# Designing a nanobody against S-adenosylmethionine decarboxylase

The target is the S-adenosylmethionine decarboxylase proenzyme from the Microgenomates group, the precursor of an enzyme of polyamine synthesis. The nanobody sits on a surface formed by a proline-rich loop and two helical patches.

Target sequence: MEPLRYHIIIDVNDVGDKELNDGPALSTFLNTLPGMIGMKVLNPPVVIEGVPENPGITGFVIIDFSHISIHTFTIYKKAMVDIFSCKKYSQEEALQAVLKHFNADRSKAKIKEVSWGL

Starting nanobody: EVQLVESGGGLVQPGGSLRLSCAASGFTFSSAYMAWFRQAPGKEREGVSGIFIYSGLTYYADSVKGRFTISSDNAKNTVYLQMNSLRPEDTAVYYCARLEYVYDDSGRFEPYAYWGKGTLVTVSS

Here is the predicted structure of the unmutated complex.
Amino acid sequence: MEPLRYHIIIDVNDVGDKELNDGPALSTFLNTLPGMIGMKVLNPPVVIEGVPENPGITGFVIIDFSHISIHTFTIYKKAMVDIFSCKKYSQEEALQAVLKHFNADRSKAKIKEVSWGL
Amino acid sequence: EVQLVESGGGLVQPGGSLRLSCAASGFTFSSAYMAWFRQAPGKEREGVSGIFIYSGLTYYADSVKGRFTISSDNAKNTVYLQMNSLRPEDTAVYYCARLEYVYDDSGRFEPYAYWGKGTLVTVSS
């Protein structure tokens, strides 16, 4: 079987300051999102506060089939989610989970599939 | 017209304290993200601390965590930087800034900052 890449980027706009900066909630979300898309967490998520020139938080989790990262940009009121996997997953289930976490409706999100060969 | 006026800089010995002030006008202060930057001779300008005025949410560079405290007085449209346990490497010109992003017609947005003139902090024995 050839290694494949199932890679989506989700931008969520008009997100509230609370949702963008809740480190404990982001850690919990990164612990639960992999299971919702058929993946297993291999190491507890890392969540780190941003710097004064770029306020927000960054979370990263290693899963059995690659990784998930989430960046928030509080000045922009924006969250960016990157789901990179070599195992197929439901993009719609991922999107709905992300929207719920950020208290946003679908009109506030843009999703793009990234297709690069290996 | 956005105006940012810093004060409180000066000469201080290592281990000492200073409090910087930034008086702001010309914009809606209560919804702003305000920050302190610094630039030492021969170095790039770096972020020191920031505050979202509405929420009180604060950010700090690792090099100043536990020593510096950012705060605001919304009635006076003023941001403060309390600097404790000062070190020679804190010597720099300190700038007050208002950071924002502006959307263009294509939906892209660009970072934009309004800067004060700066106030010099010298930490020397």

Positions are counted straight along each chain, without antibody numbering. All structures and binding effects here are model predictions, and experiments might show something different.

The target's loop runs from G50 to G56, just after the strand residue E49. One helical patch, D17, K18 and N21, is polar, while the other, T74, I75 and Y76, is more hydrophobic.

At the start, the binder's Y33 in CDR1 hydrogen bonds to the backbone of target P52 and lies against P55 and I75. Framework residues F37 and G47 meet target E53. CDR2 reaches the loop and both patches, and CDR3 covers target I75 and Y76.

## CDR2 at the loop and the polar patch

The first design changes Y59F in CDR2, and predicted affinity rises. The tyrosine hydrogen bonds to target N21 and the backbone of G56, and packs against E49, P52, P55 and G56. Phenylalanine gives up both hydrogen bonds and the P52 contact but keeps the rest of the packing. A hydroxyl must shed water to enter an interface, so these bonds may not repay that cost. This design becomes the current lead.

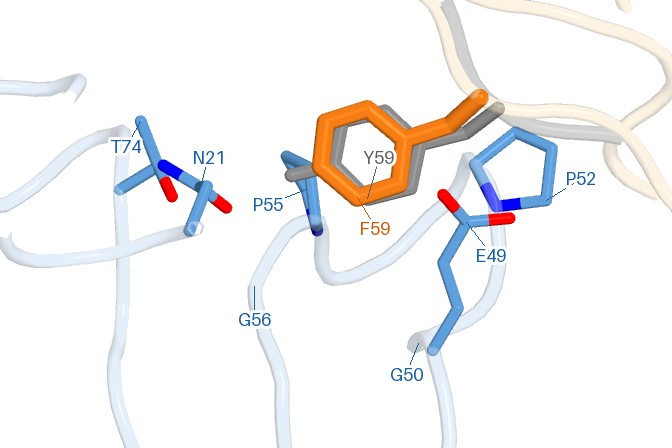
Y59F beside target N21, E49, P52, P55 and G56, with the old side chain in gray, the new one in orange and target residues in blue. Only one of the repeated predictions is pictured each time, with dashes for its possible hydrogen bonds; the text follows the consensus of the predictions, so the two can differ.

With L57Y, also in CDR2, the nanobody is expected to be a stronger binder. Leucine touches only target N21, whereas tyrosine also reaches K18. Binder S55 now meets target D17 and F59 meets N21, although a salt bridge from binder K65 to target E49 is lost. A broad ring with a polar tip plausibly suits this polar patch and the long side chain of K18. Y57 is carried forward.

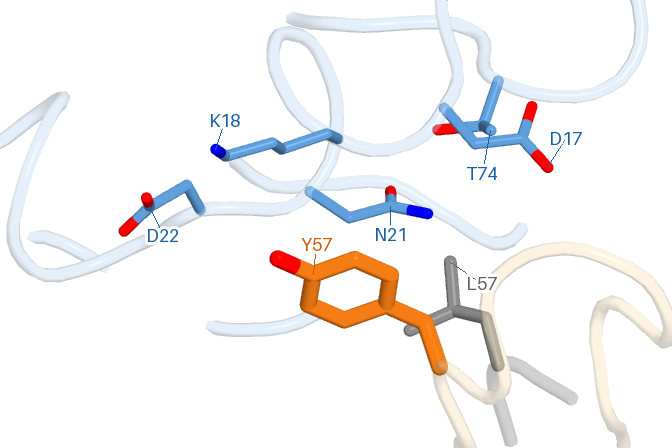
L57Y with target D17, K18 and N21.

## CDR3 near target Y76

E110L in CDR3 is strongly disfavored by the calculation. The glutamate has no steady contact with the target, yet the leucine variant has no reliable binding pose. Contacts do not explain this, though E110 may help shape CDR3 or keep it solvated.

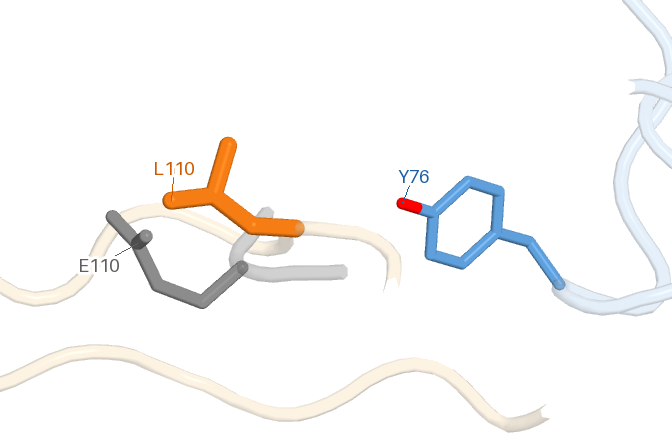
E110L near target Y76, with the variant laid onto the earlier design's pose.

Next door, F109L leaves predicted affinity about the same. Either side chain rests on target Y76, so an aromatic ring appears unnecessary for that contact. Binder S55 loses touch with target D17, and the current lead keeps F109.

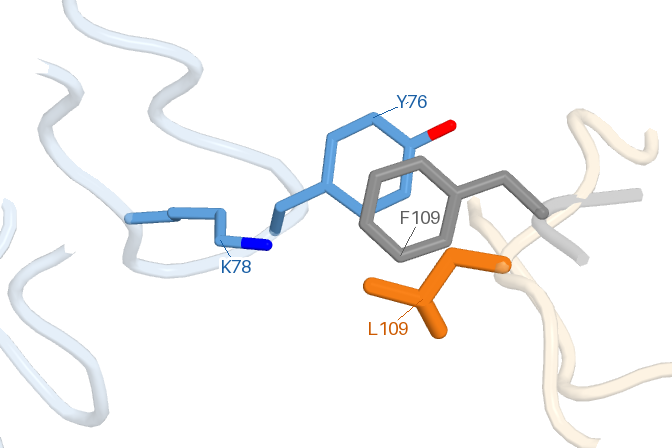
F109L with target Y76 and K78.

## Across CDR2 and CDR3

F59S in CDR2 is expected to reduce affinity sharply. The phenylalanine spans target N21, E49, P55 and G56, and with serine the model cannot place the nanobody with confidence. A short polar side chain probably leaves that surface uncovered.

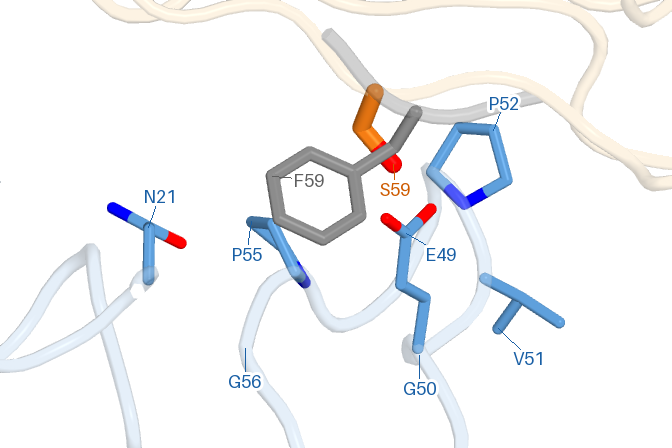
F59S with target N21, E49, P55 and G56.

Pairing L99K with F109I in CDR3 gives a design far inferior by the score. In the current lead, L99 lies against target I75 and F109 against Y76, while the variant has no dependable pose. A charge beside hydrophobic I75 could be costly, as could isoleucine's branching near the backbone, but the two effects cannot be separated.

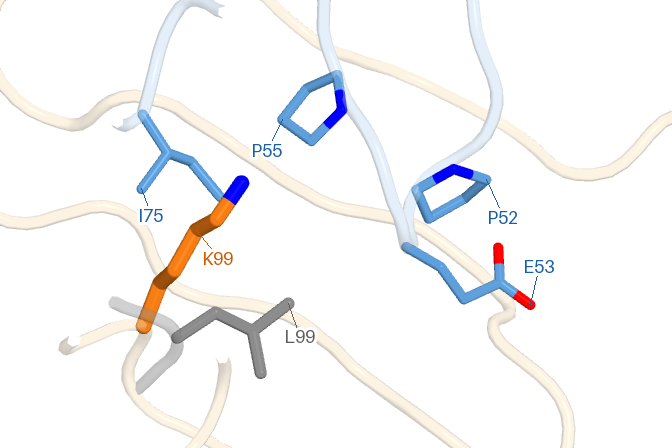
L99K near target P52, E53, P55 and I75, with the variant laid onto the earlier design's pose.

Another CDR3 pair, Y101P and F109L, raises predicted affinity. Proline touches target I75 and Y76 just as the tyrosine does, and leucine keeps the contact with Y76. Since F109L alone makes little difference in the same background, the gain points to Y101P. The contact partners are unchanged, so one possible reason is that proline holds CDR3 in a suitable shape. Both changes enter the current lead.

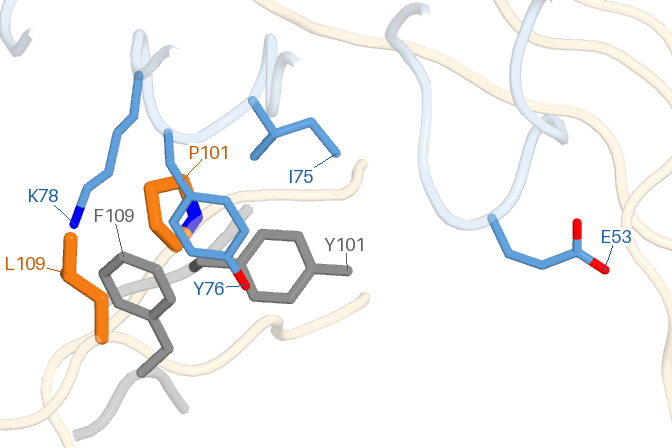
Y101P and F109L with target I75 and Y76.

Back in CDR2, F59Q makes for what is expected to be a much weaker binder. The ring's packing against target N21, E49, P55 and G56 gives way to an uncertain pose. Glutamine is longer than serine and fares poorly too, which suggests that this spot needs nonpolar surface as well as reach.

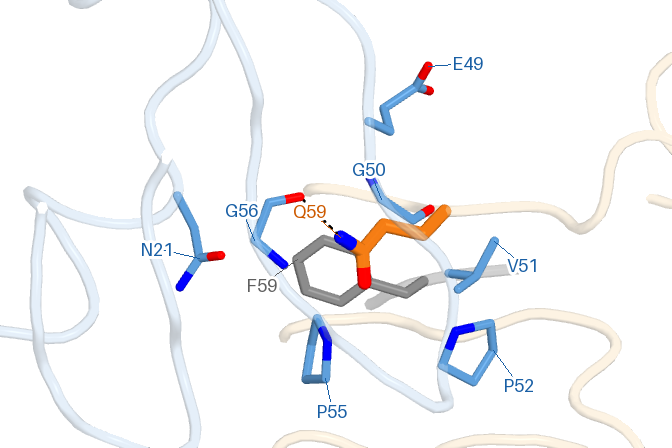
F59Q with target N21, E49, P55 and G56.

The calculation is essentially indifferent to L99G in CDR3. Glycine hardly reaches target I75, against which the leucine packs. Binder Y112 gains hydrogen bonds to the backbone of target P52 and E53, and F59 picks up P52. Meanwhile, binder F52 loses target I75, S55 loses D17 and F59 loses E49. These shifts seem to cancel, so the leucine looks dispensable, though it stays in the current lead.

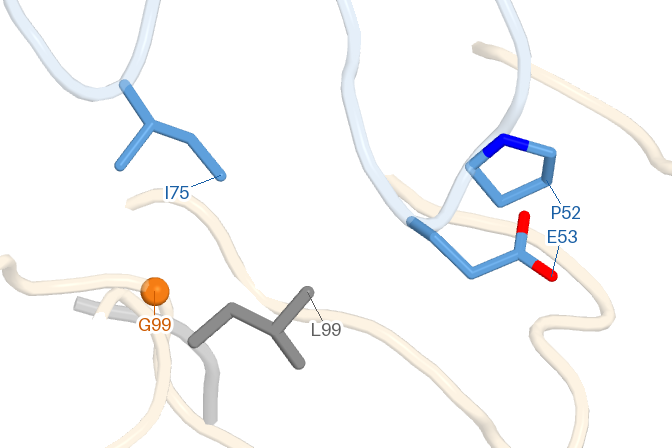
L99G with target P52, E53 and I75.

Predicted affinity falls steeply with the CDR2 changes G50D and Y57D. Binder G50 only grazes target P52, Y57 covers K18 and N21, and the double aspartate variant yields no trustworthy pose. D50 may crowd the loop and bring negative charge near target E53, while D57 removes the ring near the acidic D17. Either or both could be responsible.

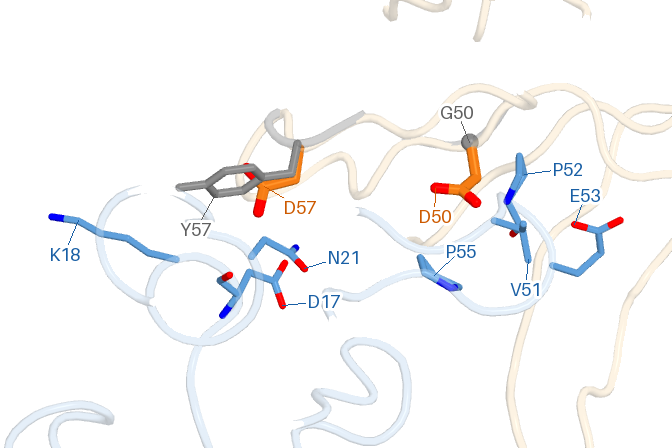
Y57D and G50D with target D17, K18, N21, P52 and E53, with the variant laid onto the earlier design's pose.

Y57L with F59Y restores the starting residues at both CDR2 positions and is much inferior by the score. Leucine keeps target N21 but loses K18. Tyrosine again hydrogen bonds to target N21 and the backbone of G56, and trades E49 for P52 in its packing. This agrees with the first two designs and shows that extra hydrogen bonds need not improve a prediction.

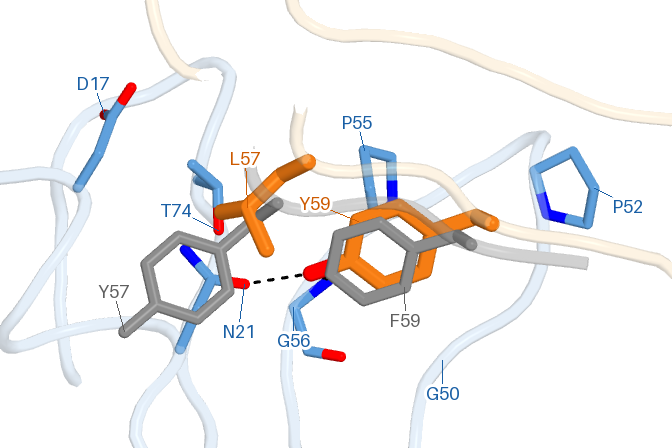
F59Y and Y57L with target D17, N21, P52, P55 and G56.

In CDR3, L109K together with P111L is expected to enhance affinity. Lysine keeps the contact with target Y76, presumably through its hydrocarbon stem. P111 rests on Y76, whereas L111 packs against I75 and hydrogen bonds to Y76 through its backbone. Replacing proline frees a backbone NH, which may account for that bond.

Elsewhere, binder Y57 gains target D17, F59 loses N21 and E49, and L99 loses I75. The new contacts at 111 are an appealing explanation, but neither change is tested alone. The pair is carried forward.

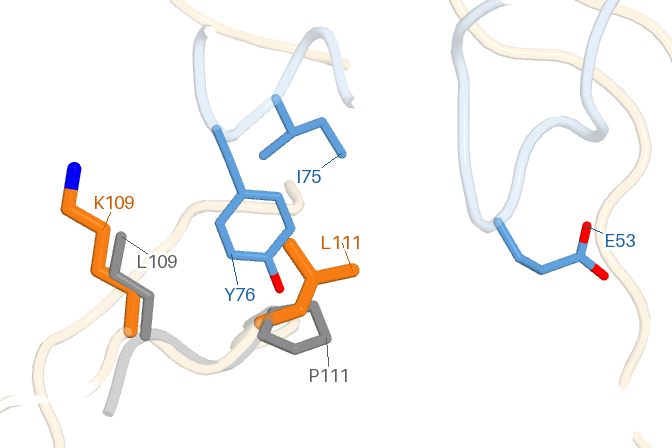
P111L and L109K with target I75 and Y76.

## The aromatic residues of CDR2

The combination of F52K and Y57N is heavily disfavored by the calculation. Binder F52 bridges target P55, T74 and I75, and Y57 covers D17, K18 and N21. With both rings gone, no convincing pose emerges. Lysine seems a poor match for the largely nonpolar surface under F52, and asparagine may be too short to span the polar patch, but their shares of the loss are unknown.

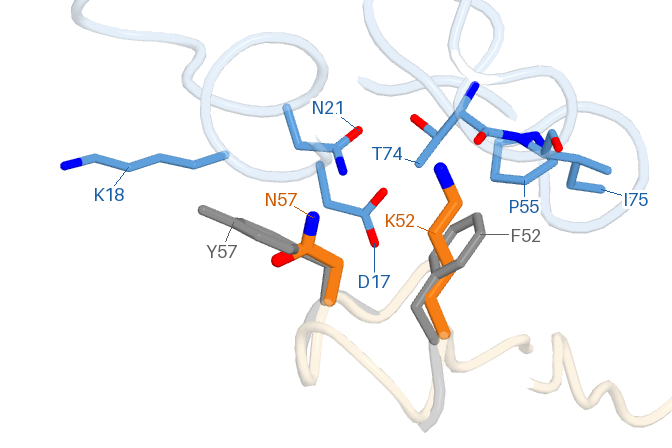
F52K and Y57N with target D17, K18, N21, P55, T74 and I75, with the variant laid onto the earlier design's pose.

F59M lowers predicted affinity. Phenylalanine now sits on target P55 and G56, while methionine shifts along the loop to G50, V51, P52 and P55. The binder's K65 salt bridge to target E49 returns, as does the L99 contact with I75, but Y57 loses D17 and K18. A flexible nonpolar chain still supports a pose, yet the flat ring may seat CDR2 better.

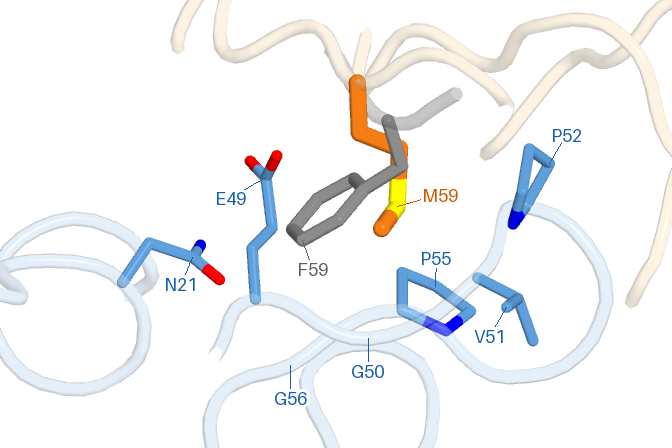
F59M with target G50, V51, P52, P55 and G56.

With F52L and S55N, the nanobody is expected to be a far weaker binder. In the current lead, binder F52 packs against target P55, T74 and I75, and S55 touches and hydrogen bonds to D17. The variant cannot be placed reliably. Leucine may be too small to bridge the loop and the hydrophobic patch, or asparagine may fit poorly beside D17.

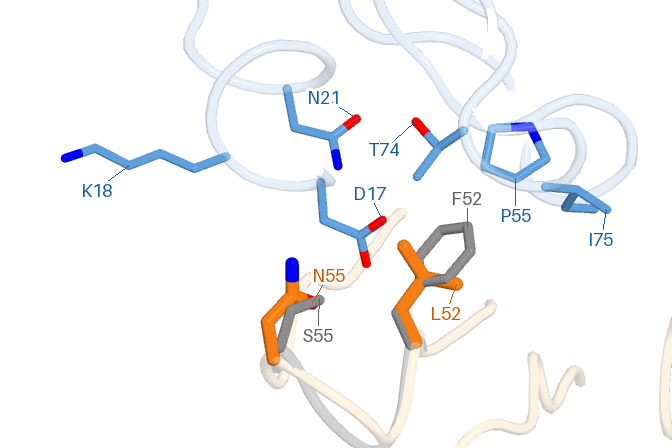
F52L and S55N with target D17, P55, T74 and I75, with the variant laid onto the earlier design's pose.

G50S plus F59H is expected to reduce affinity greatly. Binder G50 makes only glancing contact with target P52, F59 lies on P55 and G56, and the variant's pose is uncertain. Histidine's polarity would fit the pattern at 59, but serine could also intrude where glycine leaves room for the loop.

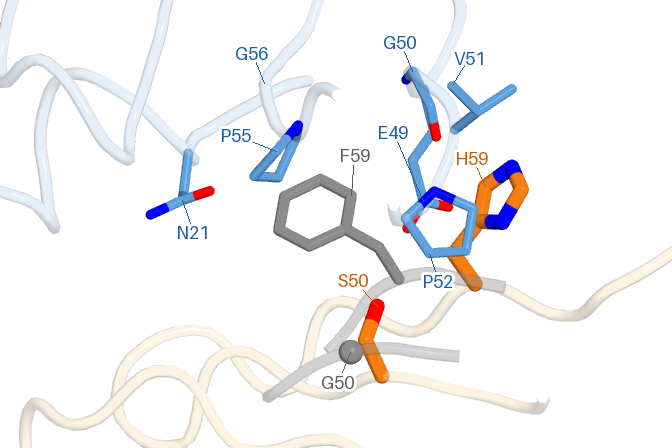
F59H and G50S with target P52, P55 and G56.

## CDR3 and CDR1 around target I75

P101V in CDR3 causes a large fall in predicted affinity. Proline packs against target I75 and Y76, and valine leaves the model without a credible pose. The two are similar in size and both nonpolar, so shape probably matters. Valine offers neither proline's backbone constraint nor the broad ring of the original tyrosine.

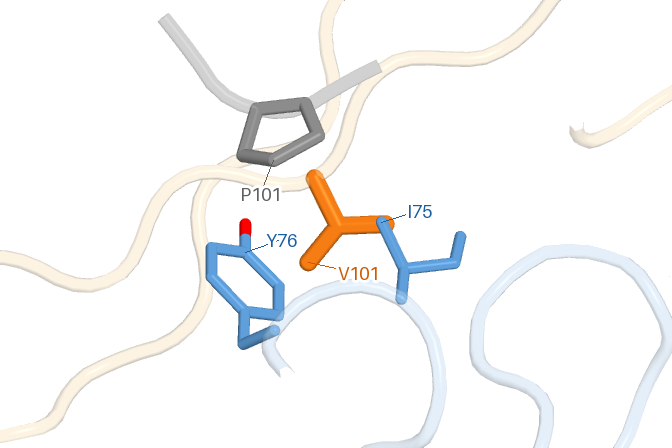
P101V with target I75 and Y76, with the variant laid onto the earlier design's pose.

Y33F in CDR1 is far inferior by the score. The tyrosine hydrogen bonds to the backbone of target P52 and packs against P55 and I75, while the phenylalanine variant has no well-defined pose. Only the hydroxyl is removed, so that hydrogen bond appears important. The same change helps at 59, which shows why each hydroxyl has to be judged in its own setting.

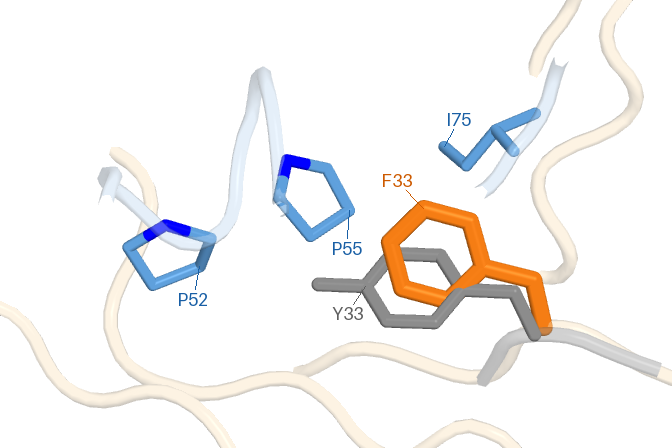
Y33F with target P52, P55 and I75, with the variant laid onto the earlier design's pose.

## The whole interface

The best design overall carries L57Y, Y59F, Y101P, F109K and P111L. It is expected to be a much stronger binder than the starting nanobody, and its interface is modelled with confidence.

Final nanobody: EVQLVESGGGLVQPGGSLRLSCAASGFTFSSAYMAWFRQAPGKEREGVSGIFIYSGYTFYADSVKGRFTISSDNAKNTVYLQMNSLRPEDTAVYYCARLEPVYDDSGRKELYAYWGKGTLVTVSS

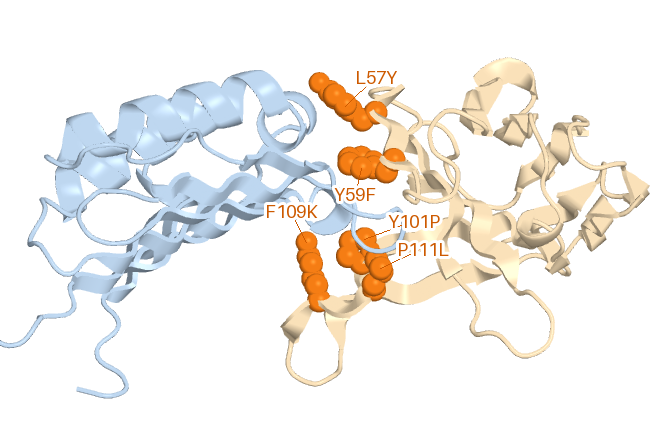
The final complex, with the target in pale blue, the binder in pale orange and side chains that differ from the start as orange spheres.

At the target's loop, the predictions favor three binder rings around P55: Y33, with its hydroxyl bonded to the backbone of P52; F52, bridging to T74 and I75; and a nonpolar F59, which also covers G56. The framework's F37 and G47 still meet target E53, though neither is varied. At the polar patch, the favored arrangement has binder Y57 across D17, K18 and N21, with S55 bonded to D17.

Over target I75 and Y76, the predictions favor proline at binder position 101 and the pairing of K109 with L111. Position 109 accepts several side chains that can lie on Y76, and position 99 tolerates glycine.

The predictions argue against polar residues or methionine at binder position 59, phenylalanine at 33, valine at 101 and leucine in place of E110. Keeping the binder's G50, F52 and S55 and avoiding lysine at 99 also look prudent, although that evidence comes only from paired changes.